Side-chain edits in a minibinder against OrgA/MxiK

The target was the type III secretion apparatus protein OrgA/MxiK from Gammaproteobacteria, or possibly one domain of it: MNLTAKQFELFAGIMYDPLSYIHSSYPTLASTSDHSVWQKLANSKLINQYNLMTELDCPINSITEKIINYWHLLPRCALFLGYFYSRNSILLSENYYRLDKSLQAFLSLYPIVNINNDNQFQGVPPLTIGYHLLFHFISTISLALSQRFIFLFDIQMSQITLSDSPVLSHSLFLLVLNYAALTA

The starting design was a minibinder of 69 residues: SKKPWEEMTRAERRQERLARRLKRRIYARYQAAQASGSPGRNSTLYRLLRLYYVVASDGELDAVERALN

A model of the two together, with the target as the first chain:
């Protein structure tokens, strides 16, 4: 699998420039980030502080290429997945019509995917559900990417555990990427 | 902070040209590693990427360029 030059630059930024995507809830020292040397020093500190892997631990195939290309859309994917897994609760609350139309369309795809546990995540916020689904999915592919994935969300998100997580299929992941991109 | 090219000083333009040249050479090294079928770690590629993105000052950019030759 060969990345284009643009895709390779995205990949390098994910791996070595976490400041470019880190959630504002994380304490960073690059508050004066208008100087490139400070950016590089702050990134070095993050890599060391969180023991981030400095080499990708998986081949770049079609799925990892998608993760790289759509890195910045992953929080939106998490939200769509969360609402998908909690849609029974949403329909009962009649909040469905308040959802954005792309999300409504995504939710209408039942039963295209195998979702077994309608009330599995009772009381869990949708974003938290989607975060854990994606975190586990990415963790099966690459520790280097999953270490960085946590930076896309509020720091408190990683402190929440779900006792049972269904496996996110490749087909559902690709579907949610498509719908997240349409609403971007 | 990236400026438009037209707003850059002569020194800033020189650094941008060097950075672009080094990015192209690092990418070419990636392409060569893929073509050789290196299935494992490409530690030289990742070391150059770290040096370029994490610690590169003007003198360090020159060192990266020398290492690519």
């Amino acid at each position: 699998m060969n990345l284009t030059a643009k895709q390779f630059e995205l990949f390098a930024g994910i791996m070595y420039d976490p400041l470019s995507y880190i959630h504002s809830s994380y304490p960073t020292l690059a508050s004066t980030s208008d100087h490139s040397v400070w950016q590089k020093l702050a990134n070095s500190k993050l890599i060391n502080q969180y023991n981030l892997m400095t080499e990708l631990d998986c081949p770049i195939n079609s799925i990892t290429e998608k993760i790289i290309n759509y890195w910045h859309l992953l929080p939106r994917c998490a939200l769509f997945l969360g609402y998908f897994y909690s849609r029974n609760s949403i329909l009962l609350s009649e909040n469905y019509y308040r959802l954005d139309k792309s999300l409504q369309a995504f939710l209408s795809l039942y039963p295209i995917v195998n979702i077994n546990n309608d009330n599995q995540f009772q009381g869990v916020p949708p974003l938290t559900i989607g975060y854990h689904l994606l975190f586990h999915f990415i963790s099966t592919i690459s520790l280097a990417l999953s270490q960085r994935f946590i930076f896309l969300f509020d720091i408190q998100m990683s402190q929440i555990t779900l006792s049972d997580s269904p496996v996110l299929s490749h087909s559902l992941f690709l579907l949610v990427l498509n719908y997240a991109a349409l609403t971007a | 902070s990236k400026k438009p090219w037209e707003e850059m000083t002569r020194a800033e333009r020189r650094q941008e040209r060097l950075a672009r040249r080094l990015k192209r050479r690092i990418y070419a090294r990636y392409q060569a590693a893929q073509a050789s079928g290196s299935p494992g770690r490409n530690s030289t590629l990742y070391r150059l990427l770290r040096l370029y993105y994490v610690v590169a000052s003007d003198g360090e950019l020159d060192a990266v360029e020398r290492a690519l030759n």

The site lay in the target's N-terminal portion, and the binder addressed it with two helices. Every structure and binding effect described here was predicted by computation, and none was measured in a laboratory.

On the binder's first helix, Ile26, Tyr27 and Tyr30 gathered around target Phe8, while Lys23 formed a salt bridge with target Glu9. On the second, Tyr46, Leu49, Arg50, Tyr53 and Val54 surrounded target Tyr16. Each candidate was made from the best design so far, the incumbent, and compared with it. Edits were carried forward only when a candidate displaced the incumbent.

The first candidate carried Tyr46Ile. The tyrosine had rested against target Phe11, Tyr16, Glu55 and Leu56 and hydrogen-bonded to the backbone of Leu56. The edit was disfavored by the calculation. No reliable bound arrangement emerged, but a short, branched side chain plausibly could not cover the surface that the ring had spanned.

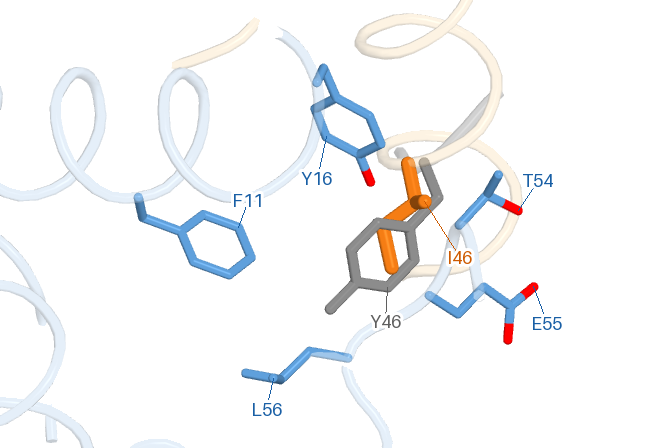
Binder edit Tyr46Ile, with the old side chain in gray, the new one in orange, and target Phe11, Tyr16, Thr54, Glu55 and Leu56 in blue. The close-ups each come from a single predicted structure, whose polar contacts are dashed; the description keeps to bonds found in a majority of the models.

Next came Tyr30Trp with Tyr52Asp. Tyr30 had touched target Leu3 and Phe8 and hydrogen-bonded to the Leu3 backbone, while Tyr52 had bonded through its own backbone to target Lys40. The pair came out behind in the prediction. The binder's placement was uncertain, so the cost could have come from the bulkier ring, the new charge or both.

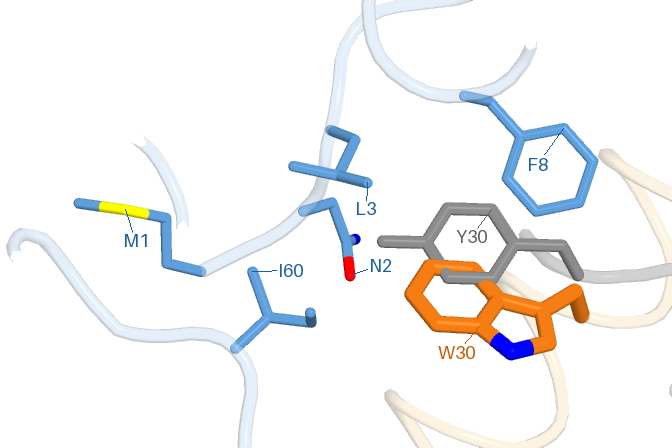
Binder edit Tyr30Trp beside target Met1, Asn2, Leu3, Phe8 and Ile60.

Arg41Lys was then combined with Tyr46Trp. Arg41 had only grazed target Glu55, whereas Tyr46 had occupied the patch around target Phe11 and Leu56. These edits were predicted to be tolerated, without displacing the incumbent. Lys41 made no lasting contact. Trp46 still met target Phe11, Glu55 and Leu56 but lacked the hydrogen bond, and both it and binder Arg50 were out of contact with target Tyr16. Another aromatic ring apparently could do much of the tyrosine's work.

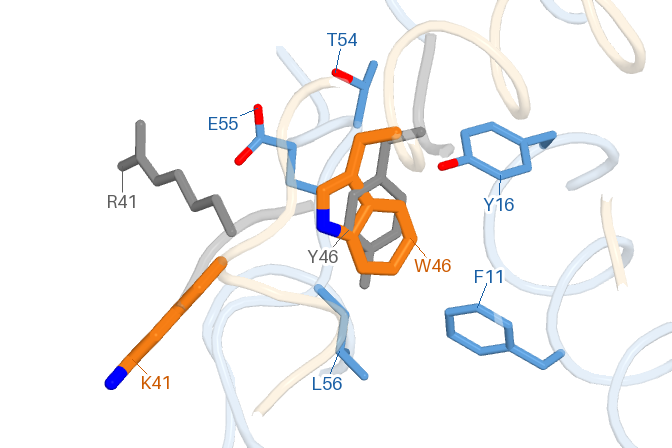
Binder edits Tyr46Trp and Arg41Lys with target Phe11, Tyr16, Thr54, Glu55 and Leu56.

Another candidate paired Tyr46Phe, which removed the hydroxyl from that same ring, with Val54Gln. Val54 had lain against target Tyr16 and Ser44. The prediction came out about level, and the incumbent stayed. Phe46 retained target Phe11, Glu55 and Leu56, Gln54 retained only target Ser44, and binder Tyr53 reached target Asp17. This suggested that the ring at position 46 mattered more than its hydroxyl.

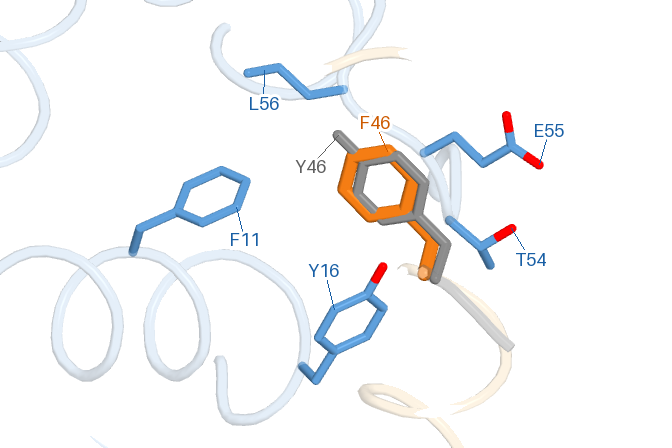
Binder edit Tyr46Phe among target Phe11, Tyr16, Thr54, Glu55 and Leu56.

Tyr27Asn, Gln34Ile and Leu49Ile were made together. Tyr27 had contacted target Thr4, Ala5 and Phe8 and hydrogen-bonded to the backbone of target Leu3 and Ala5. Gln34 had bonded to the backbone of target Met1, and Leu49 had touched target Phe8 and Tyr16. The result was a large predicted loss. With no dependable model of the complex and both helices altered, no single edit could be blamed.

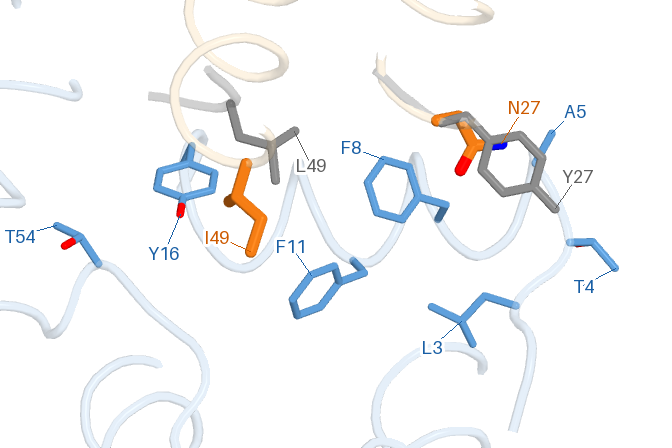
Binder edits Leu49Ile and Tyr27Asn, laid onto the earlier design's pose, with target Leu3, Thr4, Ala5, Phe8, Phe11, Tyr16 and Thr54.

Tyr27Arg with Val54Ala replaced the ring beside target Ala5 and Phe8 and shortened the side chain beside target Tyr16 and Ser44. This candidate was strongly disfavored by the calculation. It could not be placed with confidence. Arginine offered length and hydrogen-bond donors, but perhaps not the shape of a rigid ring, although the alanine's share was not separated.

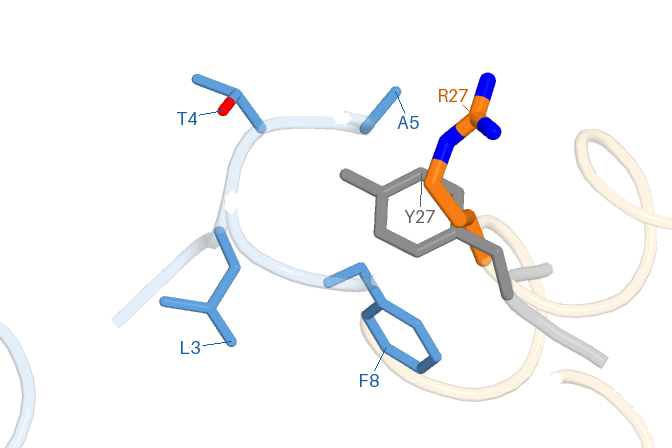
Binder edit Tyr27Arg near target Leu3, Thr4, Ala5 and Phe8.

Tyr27Thr, made alone, exchanged the tyrosine that had lain along target Leu3, Thr4, Ala5 and Phe8 for a small polar residue. It was predicted to be severely damaging. The new contacts were uncertain, but threonine's hydroxyl, held close to the helix, was unlikely to reach the target backbone.

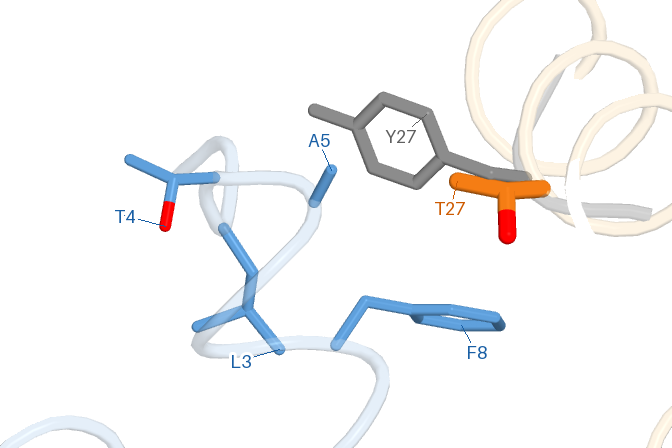
Binder edit Tyr27Thr, superimposed on the earlier design's pose, with target Leu3, Thr4, Ala5 and Phe8.

Tyr27Val put a small hydrophobic residue in the same place, facing target Ala5 and Phe8. It came out far behind in the prediction, again without a trustworthy pose. Taken together, the replacements suggested that position 27 depended on tyrosine's combination of a broad ring and a hydrogen-bonding tip.

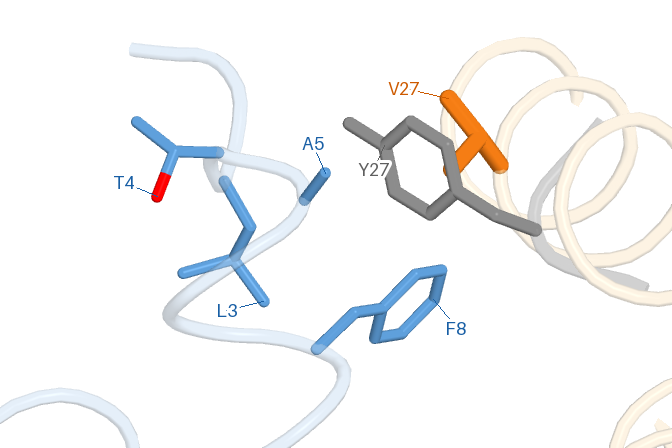
Binder edit Tyr27Val near target Leu3, Thr4, Ala5 and Phe8.

Leu45Val shortened a second-helix residue that had only brushed target Phe8. It gave a large predicted gain and became the incumbent. The binder shifted, and Val45 met target Leu56. Binder Leu49 added target Phe11 and Ala12, binder Tyr46 exchanged its packing against target Phe11 and Leu56 for Thr54, and binder Tyr52 now lay against target Phe8, Glu9 and Ala12. The salt bridge from binder Lys23 disappeared. The benefit may have come from this wider reseating as much as from the valine's own contact.

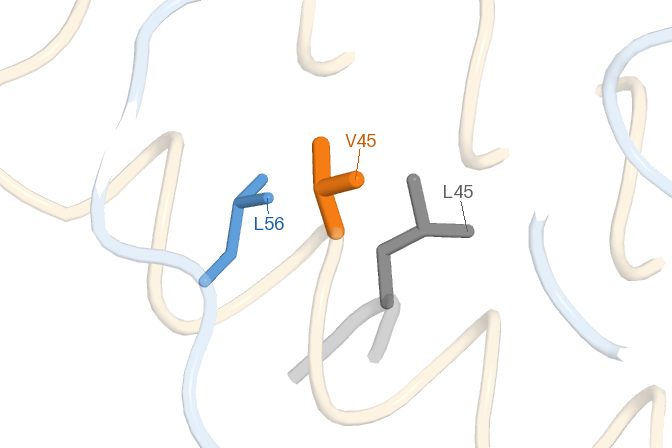
Binder edit Leu45Val beside target Leu56, with the old binder laid onto the new pose.

On this Val45 background, Tyr52His changed the ring that had settled against target Phe8, Glu9 and Ala12. The calculation strongly disfavored it. His52 only skimmed target Lys40, and the binder moved again, restoring the salt bridge but separating Val45 from target Leu56 and Leu49 from target Phe11. The smaller, more polar ring seemed unable to support this particular seating.

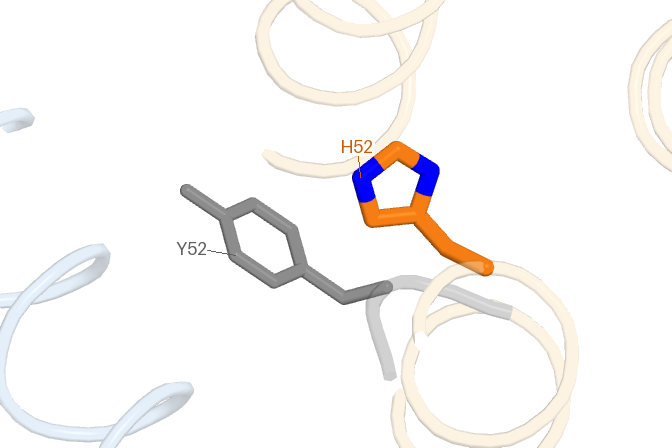
Binder edit Tyr52His, with the old binder laid onto the new pose and no target residue near enough to draw.

Lys23Phe, Tyr52His and Val55Ala followed as a group. Lys23 had made slight contact with target Glu9, Tyr52 had covered the patch around target Phe8, and Val55, in the loop after the second helix, had no regular partner. The combination was predicted to be tolerated, leaving the incumbent in place. In a shifted pose, His52 had no stable contact, Phe23 leaned on target Phe8 and Glu9, and the Ala55 backbone hydrogen-bonded to target Lys40. These additions may have offset the loss of the tyrosine.

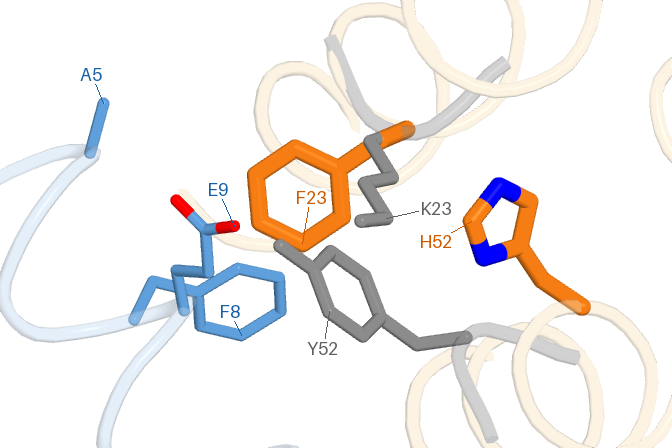
Binder edits Tyr52His and Lys23Phe with target Ala5, Phe8 and Glu9, the old binder overlaid on the new pose.

The next candidate carried just Lys23Phe and Tyr52His, replacing the same lysine near target Glu9 and the same ring on target Phe8. It came out behind in the prediction. Phe23 again reached target Phe8 and Glu9 in a shifted pose, while His52 scarcely met target Lys40. Only Val55Ala distinguished this candidate from the previous one, so the alanine appeared helpful in that setting, perhaps by letting the loop approach target Lys40.

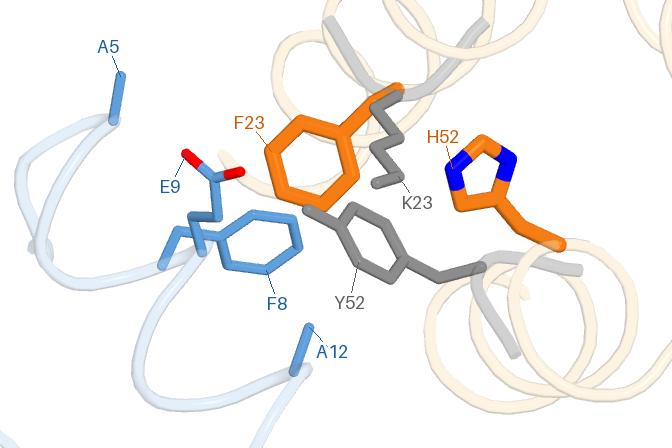
Binder edits Tyr52His and Lys23Phe with target Ala5, Phe8, Glu9 and Ala12, the old binder overlaid on the new pose.

Lys23Phe was also combined with Val54Ala and Val55Ala. In the incumbent, Lys23 had grazed target Glu9, and neither valine had held a steady contact. This set was predicted to be advantageous, and all three edits joined Val45 in a new incumbent. Phe23 covered target Phe8, Glu9 and Ala12, Ala54 lightly touched target Lys40 and Ser44, and the Ala55 backbone bonded to that lysine. As the pose shifted, binder Val45 moved to target Phe8, while binder Tyr46 regained target Phe11 and bonded through its backbone to target Tyr16. Smaller residues at the helix end may have eased the fit, though the edits were not separated.

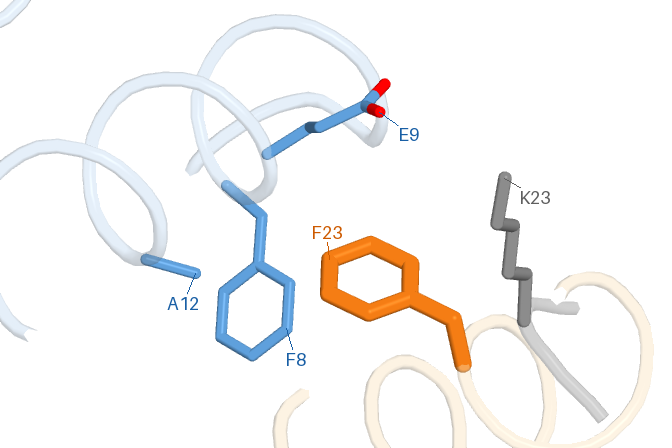
Binder edit Lys23Phe beside target Phe8, Glu9 and Ala12.

Tyr30Ile then altered the residue that had touched target Leu3 and Phe8 and hydrogen-bonded to the Leu3 backbone. The predicted loss was large. Ile30 kept target Phe8 but lost both interactions with Leu3, and binder Val45 slipped away from that phenylalanine. Hydrophobic contact alone seemed a poor substitute for the tyrosine's hold on the target's N-terminal segment.

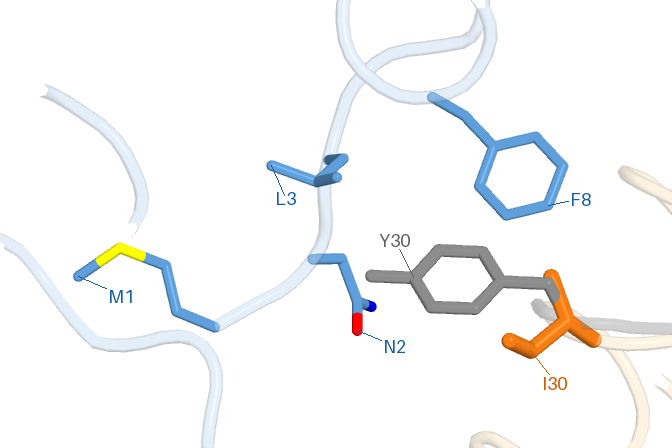
Binder edit Tyr30Ile with target Met1, Asn2, Leu3 and Phe8.

Phe23Ala removed the ring lying across target Phe8, Glu9 and Ala12. The calculation found little difference, and the incumbent kept Phe23. Ala23 had no persistent contact, so the ring's interactions appeared dispensable. A side chain could evidently sit in the interface while adding little to predicted binding.

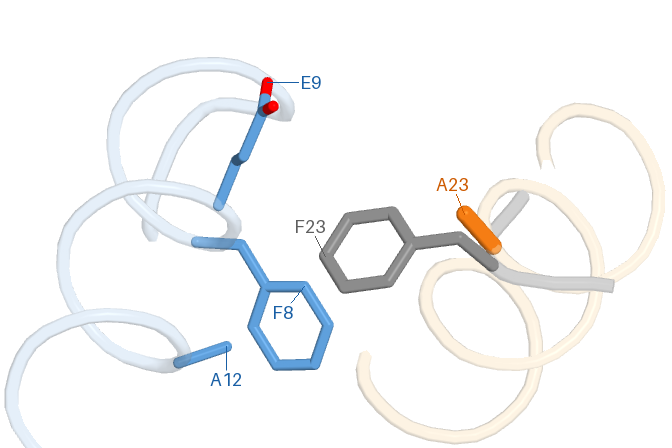
Binder edit Phe23Ala beside target Phe8, Glu9 and Ala12.

Glu12Asp, Tyr27Glu and Tyr30Leu all fell on the first helix. Glu12 had no regular target partner, while both tyrosines had contacted target Phe8 and bonded to the target's N-terminal backbone. The set was predicted to be highly damaging. Asp12 remained uninvolved, Glu27 and Leu30 retained only target Phe8, and binder Ile26 and Val45 lost it. New contacts from binder Gln31 to target Asn2 and Leu3, and from binder Ser1 to target Asp34, did not compensate. Given the earlier single edits, the missing tyrosines were the likeliest cause.

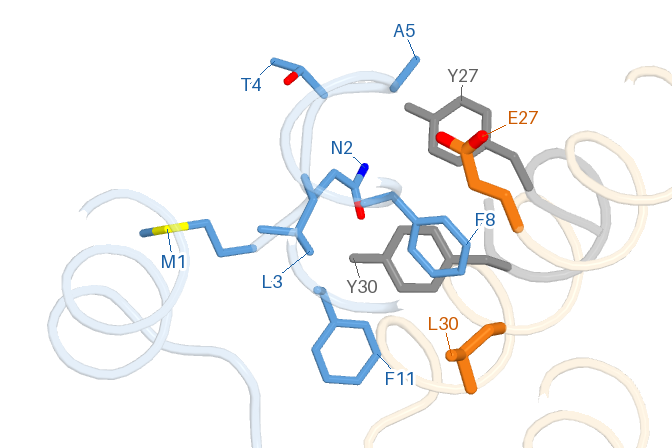
Binder edits Tyr27Glu and Tyr30Leu with target Met1 through Ala5, Phe8 and Phe11.

Gln34Trp replaced an amide that had hydrogen-bonded to the backbone of target Met1. It was predicted to be tolerated and was not carried forward. Trp34 lay against target Met1 and Asn2, while binder Tyr30 and Tyr46 gained bonds to the backbones of target Met1 and Leu56, respectively. The interactions gained and lost probably roughly balanced.

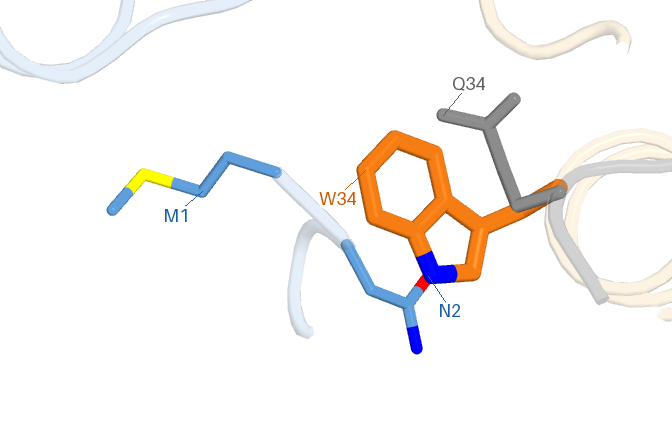
Binder edit Gln34Trp beside target Met1 and Asn2.

Asn42Met was paired with Tyr52His on the second helix. Asn42 had no steady partner, and in this incumbent Tyr52 only brushed target Lys40. The pair was favored by the calculation and became the incumbent. Met42 lightly touched target Ile60, and His52 stayed at the edge of target Lys40. Binder Gln34 gained a bond to the backbone of target Ile60, Leu49 regained target Phe11, and Phe23 lost target Ala12. Histidine was probably acceptable here because Tyr52 had already left the patch around target Phe8, but neither edit could be credited alone.

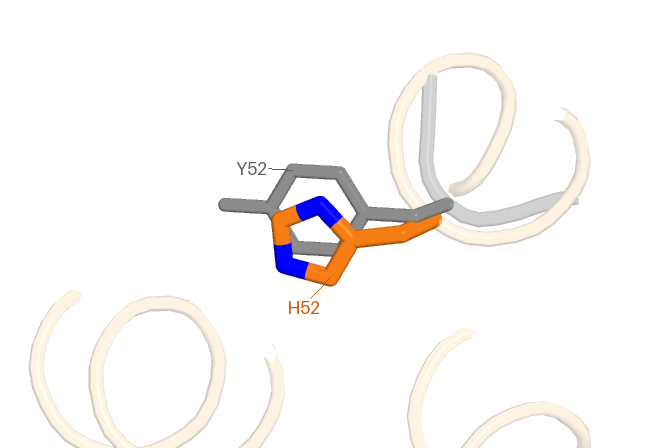
Binder edit Tyr52His, with no target residue near enough to draw.

That candidate was the best overall and came out far ahead of the start in the prediction. It carried Lys23Phe, Asn42Met, Leu45Val, Tyr52His, Val54Ala and Val55Ala: SKKPWEEMTRAERRQERLARRLFRRIYARYQAAQASGSPGRMSTVYRLLRLHYAAASDGELDAVERALN

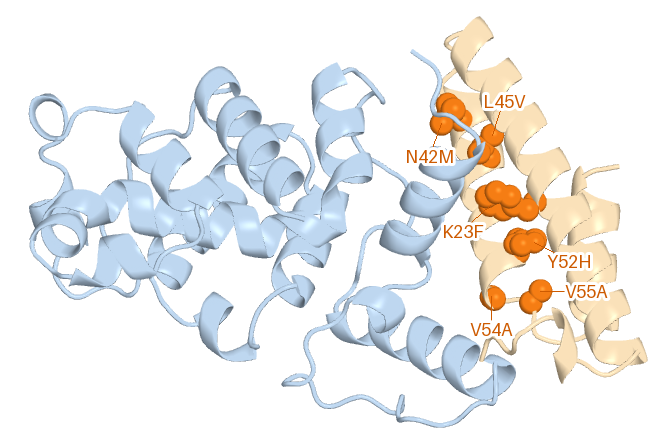
The whole final complex, with the target in pale blue, the binder in pale orange, and side chains that differ from the start as orange spheres.

Above all, the predictions favored tyrosines at binder positions 27 and 30, which could lie against target Phe8 while hydrogen-bonding to the target's N-terminal backbone. On the second helix they favored valine over leucine at 45 and an aromatic ring at 46, facing target Phe11, Glu55 and Leu56. Binder Ile26, Leu49, Arg50 and Tyr53 completed the surface around target Phe8 and Tyr16, although none was varied alone. Alanines at 54 and 55 belonged to a favored combination that brought the loop backbone to target Lys40.

The predictions allowed more freedom at binder positions 23 and 34. They argued against replacing either first-helix tyrosine, against isoleucine at 46, and against histidine at 52 when the tyrosine there was resting on target Phe8. Because small edits could reseat the binder, the side chain they favored depended on what that position touched in the current pose.